# Side chain by side chain: a nanobody against 4a-hydroxytetrahydrobiopterin dehydratase

The target, 4a-hydroxytetrahydrobiopterin dehydratase: MMQLEKVFSFNNFEEALAFTNKVGRISEAAGHHPAVLTEWGRVSITWWSHKIRGLHHNDFIMAAKTDAIQTL

The starting nanobody, numbered sequentially: EVQLQASGGGLVQAGGSLRLSCAASGSIFRINSMAWYRQSPGKERELVAKSNGRSTYYADSVKGRFTISNDAAKNTVDLQMNSLKPEDTAVYYCNARLLIDPNDPGLFLRVWGQGTQVTVSS

The two are predicted to dock like this:
Amino acid sequence: MMQLEKVFSFNNFEEALAFTNKVGRISEAAGHHPAVLTEWGRVSITWWSHKIRGLHHNDFIMAAKTDAIQTL
Amino acid sequence: EVQLQASGGGLVQAGGSLRLSCAASGSIFRINSMAWYRQSPGKERELVAKSNGRSTYYADSVKGRFTISNDAAKNTVDLQMNSLKPEDTAVYYCNARLLIDPNDPGLFLRVWGQGTQVTVSS
């Protein structure tokens, strides 16, 4: 089974948590939800499509949307 | 596509040795890290050894007996298992964290291999 992971770095936990909330909003809007691990200065986001037990094009689209959050 | 193939399992007597191999194939730029896990019946899957090329981790139960090593030319990560004990009996799984695009260093694939059975008889 394959999963797609995107890792983002921040200066502290508060910034990491704020980013996590933005990821949550994008995920709800798309109806596709990742696993998110928020740590001090770091957020790791893991995408996969449960129904196919692997990766779908939508998982890559969602990963790209999380990149767009950081550039805002 | 990207696959991990674990091999090298088998039946061995206590005190013996086995070498497991995990081979990655497909479109990958670099192995970021590789790990070996094991699972015995009725137990949770446990991390046995992990390497990211700079440092290694070993579970306390295998320290001094198991060695993880990398062969970049073959795109493999091996687990040398010496002084095997019956309690090492398990299905062994490799897991890899792969960098697939050098222009996106925060993007990884996480891939599990199929398990390979290791059975250590007394």

Every structure and binding outcome here comes from computation, not from experiment.

## CDR3 beside the target's K6

What do D104->N and L107->I do in the nanobody's CDR3 loop?

Prediction: The mutant binds more weakly than the starting design. Originally, D104 forms a salt bridge with the target's K6, while L107 rests against target L4 and K6. The mutant has no reliable pose, so its contacts are unknown.

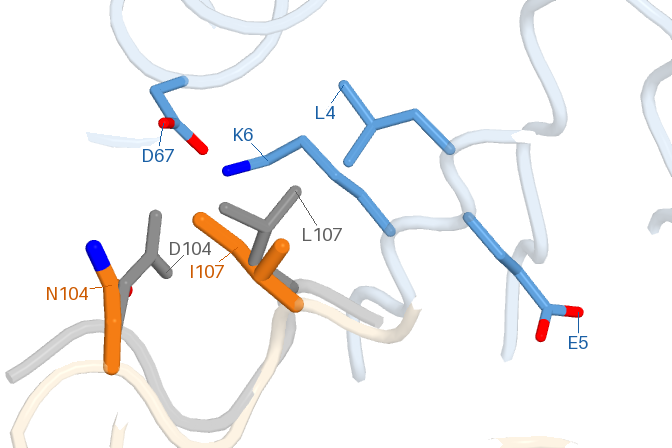
D104->N and L107->I near target L4, K6 and D67, with old side chains gray, new ones orange and target residues blue. Here and below, any dashes link polar atoms that lie close in one sampled model; the description keeps to bonds found in a majority of the models.

What if L107->I comes with F108->L instead?

Prediction: Affinity is lower. The binder's F108 pairs its backbone with target E5 and lays its ring against target V7. A smaller leucine may cover that surface less well, though no dependable pose confirms this.

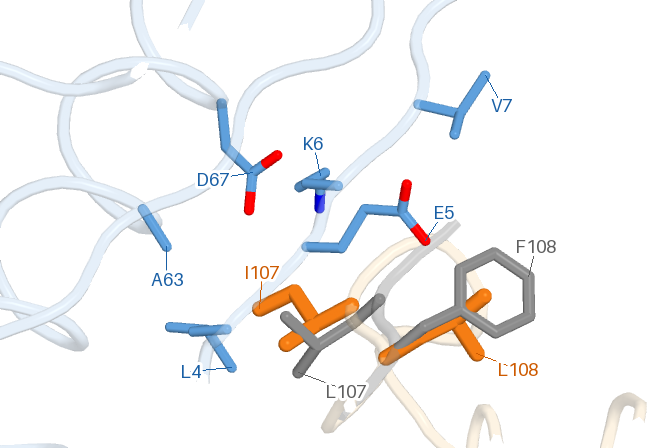
L107->I and F108->L beside target L4, E5, K6 and V7.

How do D104->Q and G106->N fare?

Prediction: This mutant binds more tightly and becomes the working design. Q104 gives up the salt bridge and only grazes target K6, but it also removes a negative charge near target D67. N106 keeps glycine's backbone hydrogen bond to target V7, adds another bond to that backbone and leans on K6. Either swap could account for the gain.

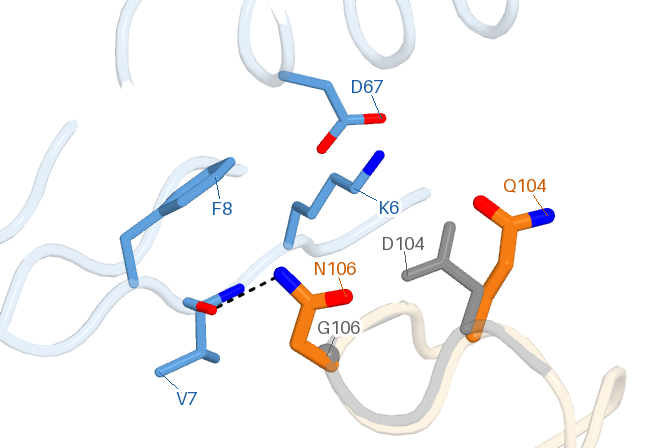
D104->Q and G106->N near target K6, V7 and D67.

## Around the target's E5

What happens with L99->I and R110->K, both in CDR3?

Prediction: Affinity rises, and both swaps join the working design. Position 99 makes no lasting target contact either way. K110 keeps the backbone bond to target Q3 and lies against target E5, without arginine's salt bridge. Elsewhere, the binder's Q104 gains a hydrogen bond to K6 and its F108 reaches E5, so the loop may sit better overall.

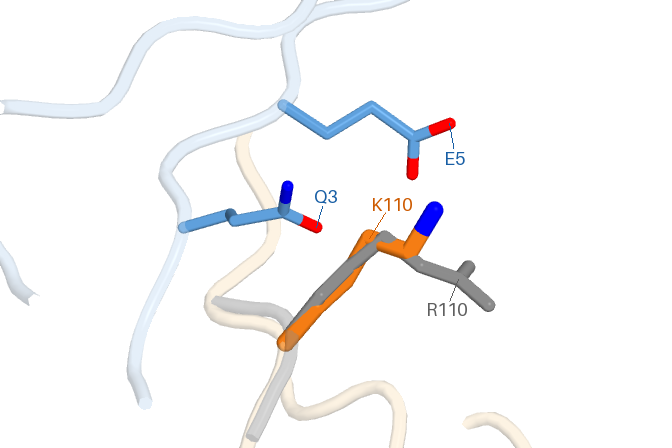
R110->K beside target Q3 and E5.

What about Q104->E with K110->S?

Prediction: The mutant ranks far lower. E104 restores a salt bridge to target K6, along with a like charge near target D67. Serine keeps the backbone bond to target Q3 but loses the packing on E5. The bridge apparently cannot make up for these costs.

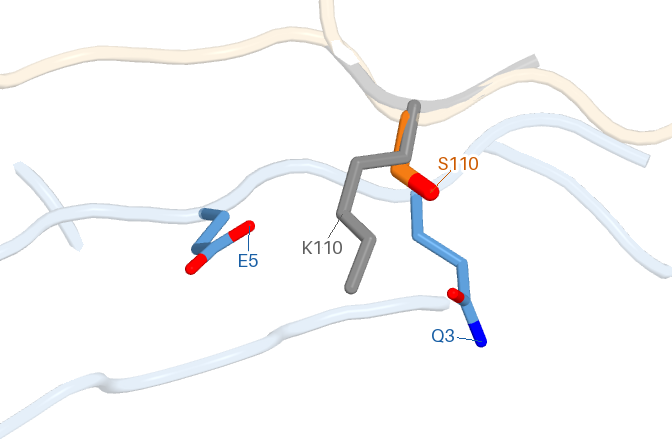
K110->S beside target Q3 and E5.

How does R97->Y, at the base of CDR3, do alongside L107->I?

Prediction: Binding is much weaker. Tyrosine replaces R97's salt bridge to target E5 with a hydrogen bond and packing. I107 still touches target L4 and K6, but the binder's Q104 and N106 lose contacts with K6, and F108 leaves E5. Isoleucine branches close to the backbone and may shift its neighbours, though the missing charge could also be responsible.

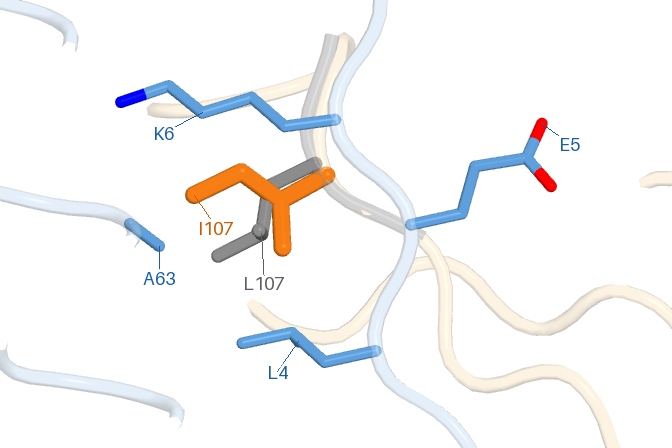
L107->I among target L4, E5, K6 and A63.

## Along the target's Q3 to V7 strand

What follows from L107->N and F108->N?

Prediction: Affinity drops sharply, and no pose can be trusted. The original side chains cover target L4, E5, K6 and V7. Small polar amides are probably poor substitutes for that hydrophobic surface.

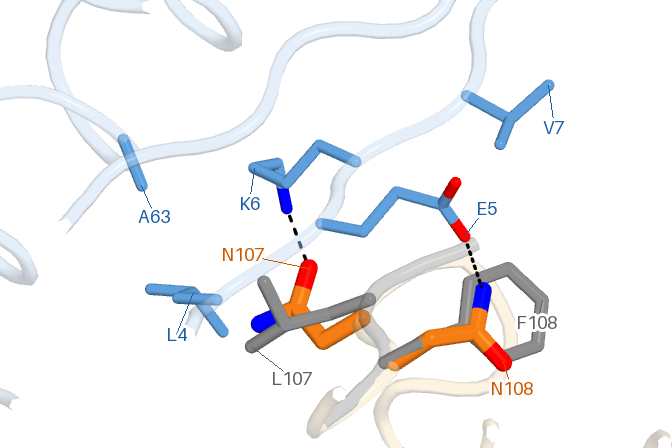
L107->N and F108->N along target L4 to V7.

And from R97->N with K110->E?

Prediction: This mutant ranks far below the working design. Both positive side chains that meet target E5 are gone, and one is now negative. Repulsion is plausible, although the placement is too uncertain to show it.

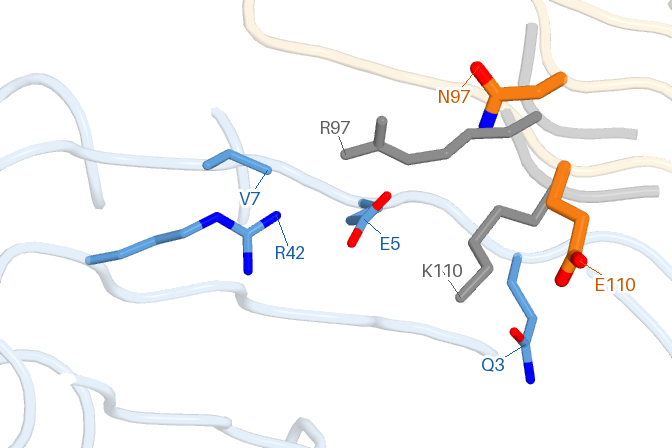
R97->N and K110->E near target Q3, E5 and R42.

What do N106->T, L107->P, F108->Y and K110->T do together?

Prediction: The mutant binds far more weakly, with no convincing pose. Three of these positions pair their backbones with target V7, E5 and Q3, like one β-strand beside another. Proline at 107 could distort that pairing, but four swaps leave the cause open.

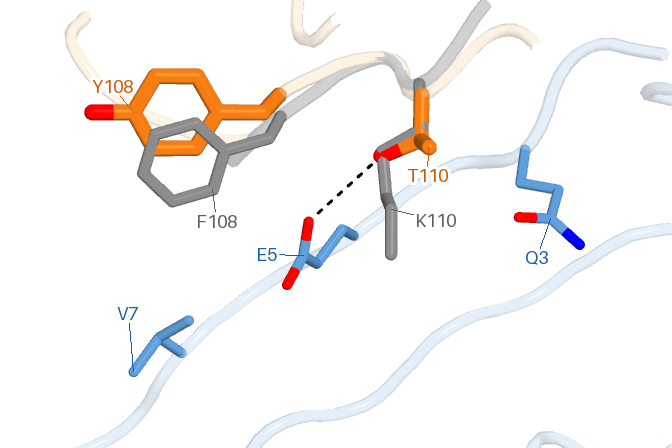
F108->Y and K110->T beside target Q3, E5 and V7.

## Near the target's M2

What comes of S33->T in CDR1, plus P105->L, L109->V and V111->L in CDR3?

Prediction: Affinity is higher, and the working design takes all four. Positions 33 and 105 have no stable target contact before or after. V109 keeps leucine's contact with target M2 and adds target L55, while L111 stays on M2. In the binder's framework, V2 now also meets M2, though W112 loses its backbone bond to target M1. A snugger hydrophobic cluster is a reasonable explanation, but no swap is tested alone.

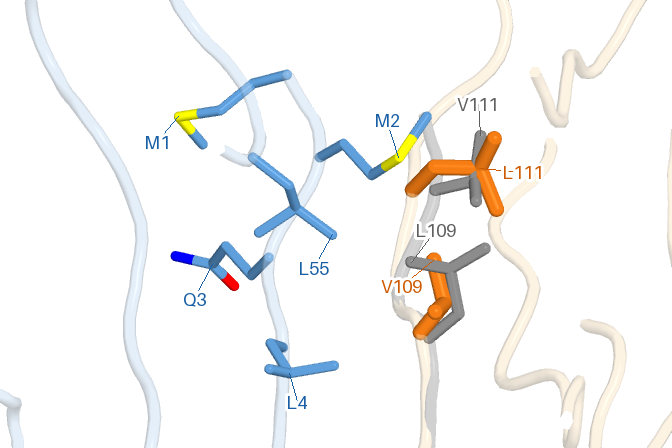
L109->V and V111->L around target M1, M2 and L55.

## Across the paired strands

How does N106->M with K110->R compare?

Prediction: It ranks much lower. R110 regains its salt bridge to target E5. Methionine keeps the backbone pairing with target V7 and packs there, but loses asparagine's extra hydrogen bond and its contact with K6. Those asparagine contacts may be worth more than the added bridge.

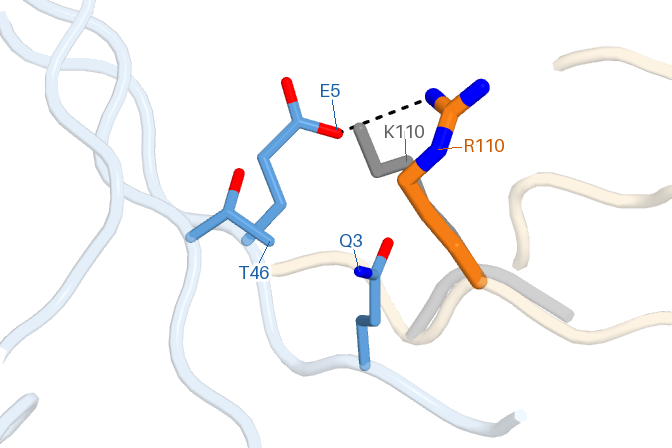
K110->R near target Q3, E5 and T46.

What about R97->Y, N106->Y, L107->R and F108->L?

Prediction: Affinity falls steeply. The swaps remove the salt bridge partner of target E5 and the amide that bonds to target V7, and put a positive charge where leucine meets target L4 and K6. Without a credible pose, these effects cannot be separated.

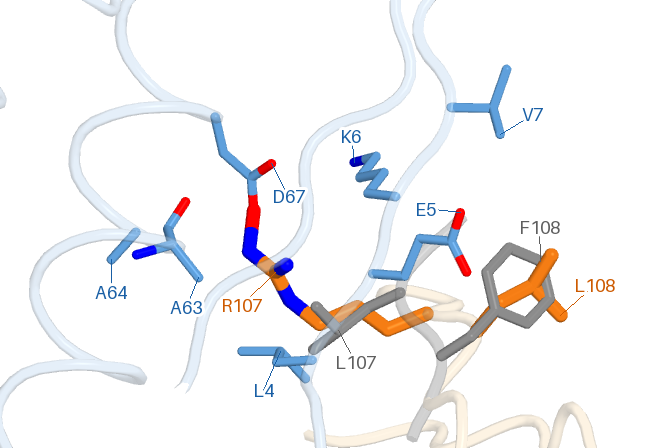
L107->R and F108->L along target L4 to V7.

What is the effect of V109->T and K110->P?

Prediction: Binding is far weaker, and the pose is unresolved. Threonine brings a hydroxyl to the position facing the target's hydrophobic M2 and L55. Proline has no backbone NH to donate, which probably undermines the pairing with target Q3.

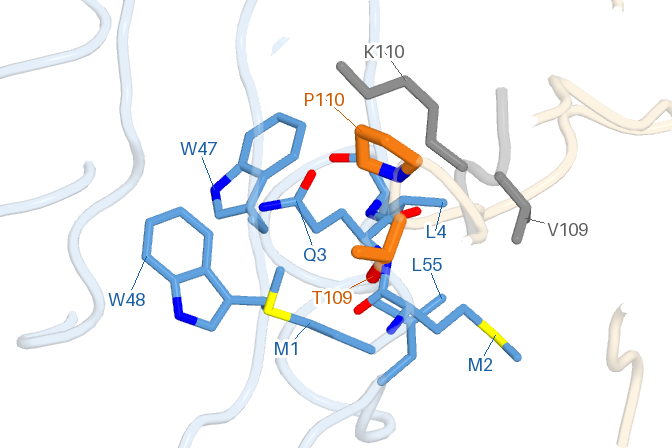
V109->T and K110->P laid onto the earlier design's pose, near target M2, Q3 and L55.

How do R97->Y and K110->Y fare as a pair?

Prediction: The mutant binds more weakly. Y97 only brushes target E5, where arginine made a salt bridge. Y110 keeps the backbone bond to target Q3 but packs against Q3 instead of E5, and the binder's F108 also loses E5. The strands still pair, so neglect of that glutamate is the likely cost.

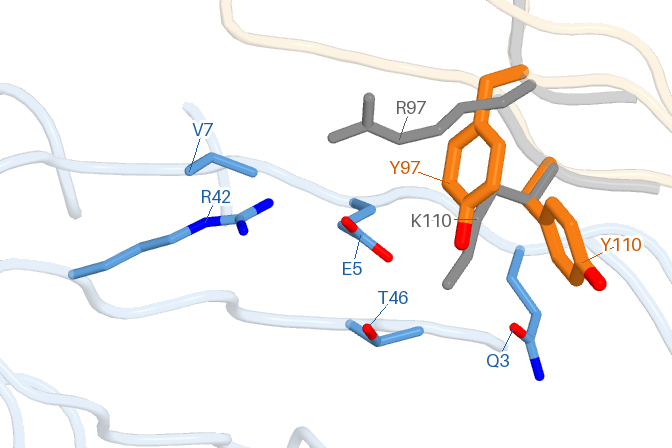
R97->Y and K110->Y near target Q3, E5 and V7.

## The target's F60 and the neighbouring strand

What happens with I100->V and F108->N?

Prediction: The mutant ranks far lower. Valine, one carbon shorter, loses the steady contact I100 makes with F60 in a target helix. N108 keeps the backbone bond to target E5 but none of the ring's packing on E5 and V7. Backbone pairing alone appears insufficient.

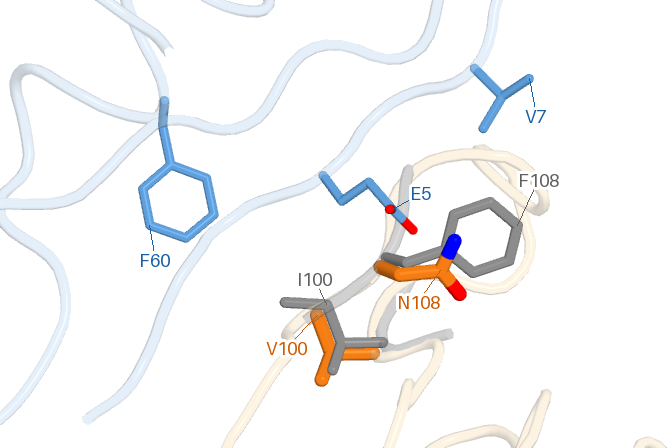
I100->V and F108->N near target E5, V7 and F60.

What about L107->D with F108->H?

Prediction: Affinity is much lower, with no reliable placement. Aspartate might seem a match for target K6, but the leucine it replaces also covers target L4, and histidine is more polar than the ring that lay on V7. Lost hydrophobic contact is again a likely cause.

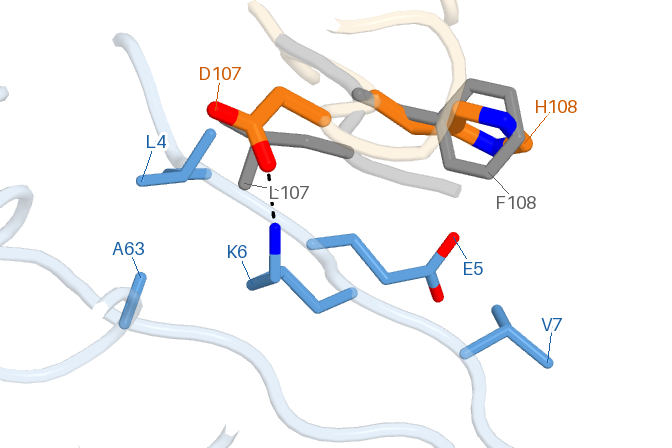
L107->D and F108->H along target L4 to V7.

What do R97->K, N106->D, L107->V and K110->R yield?

Prediction: Binding weakens greatly, although each swap resembles the residue it replaces. Aspartate lacks the amide that can donate a hydrogen bond to target V7, and valine offers less surface to target L4 and K6. The pose is too uncertain to test either idea.

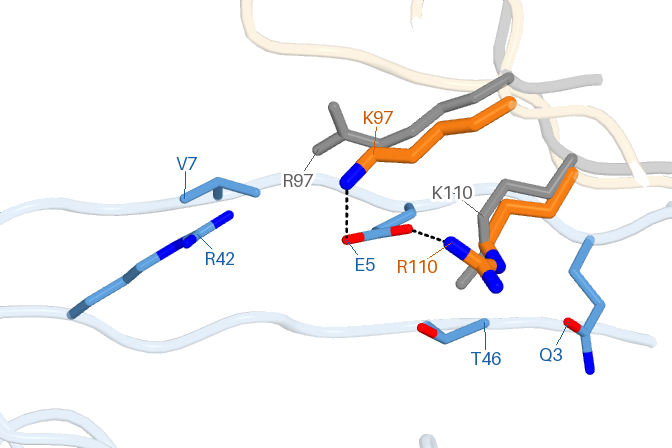
R97->K and K110->R near target Q3, E5 and R42.

And R97->Q, Q104->D, V109->Y and K110->Y?

Prediction: This mutant ranks far below the working design and has no trustworthy pose. It removes both positive charges by target E5 and returns an acid to the position near target D67. Tyrosine may also be too bulky for valine's place against target M2 and L55.

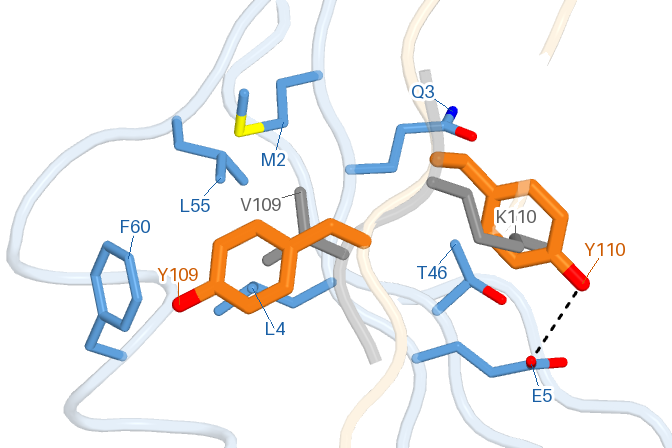
V109->Y and K110->Y near target M2, Q3, E5 and L55.

## What this target wants

The best design overall carries S33->T, L99->I, D104->Q, P105->L, G106->N, L109->V, R110->K and V111->L. It is predicted to bind far more tightly than the start, with moderate confidence in its modelled interface.

Its sequence: EVQLQASGGGLVQAGGSLRLSCAASGSIFRINTMAWYRQSPGKERELVAKSNGRSTYYADSVKGRFTISNDAAKNTVDLQMNSLKPEDTAVYYCNARLIIDPNQLNLFVKLWGQGTQVTVSS

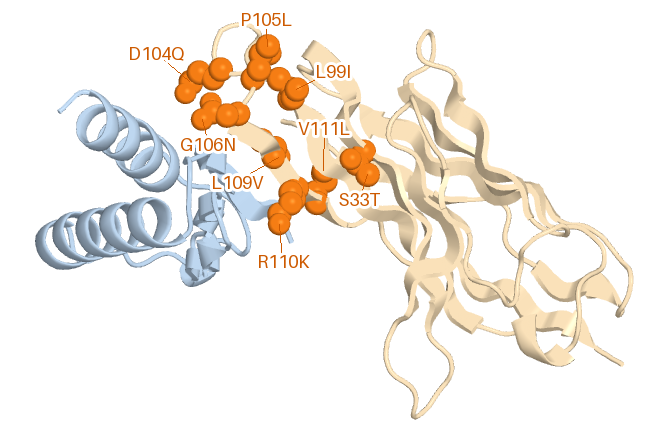
The final complex, with the target pale blue, the binder pale orange and side chains that differ from the start as orange spheres.

The predictions favor a CDR3 that pairs with the target's strand, with binder positions 106, 108 and 110 bonding to the backbones of V7, E5 and Q3. Hydrophobic side chains support that pairing: L107 on target L4 and K6, F108 on E5 and V7, I100 on F60, V109 on M2 and L55, and L111 and framework V2 on M2. The favored polar residues are neutral amides, Q104 and N106, beside target K6 and V7, and positive R97 and K110 beside target E5.

Because every mutant combines swaps, the cautions are inferences. The predictions argue against proline in the paired strand, an acid at 104 or 110, and polar or shorter side chains at the hydrophobic contacts of 100, 107 and 108. Every mutant that replaces R97, L107 or F108 ranks lower, even with a close relative, and an added salt bridge does not guarantee higher predicted affinity.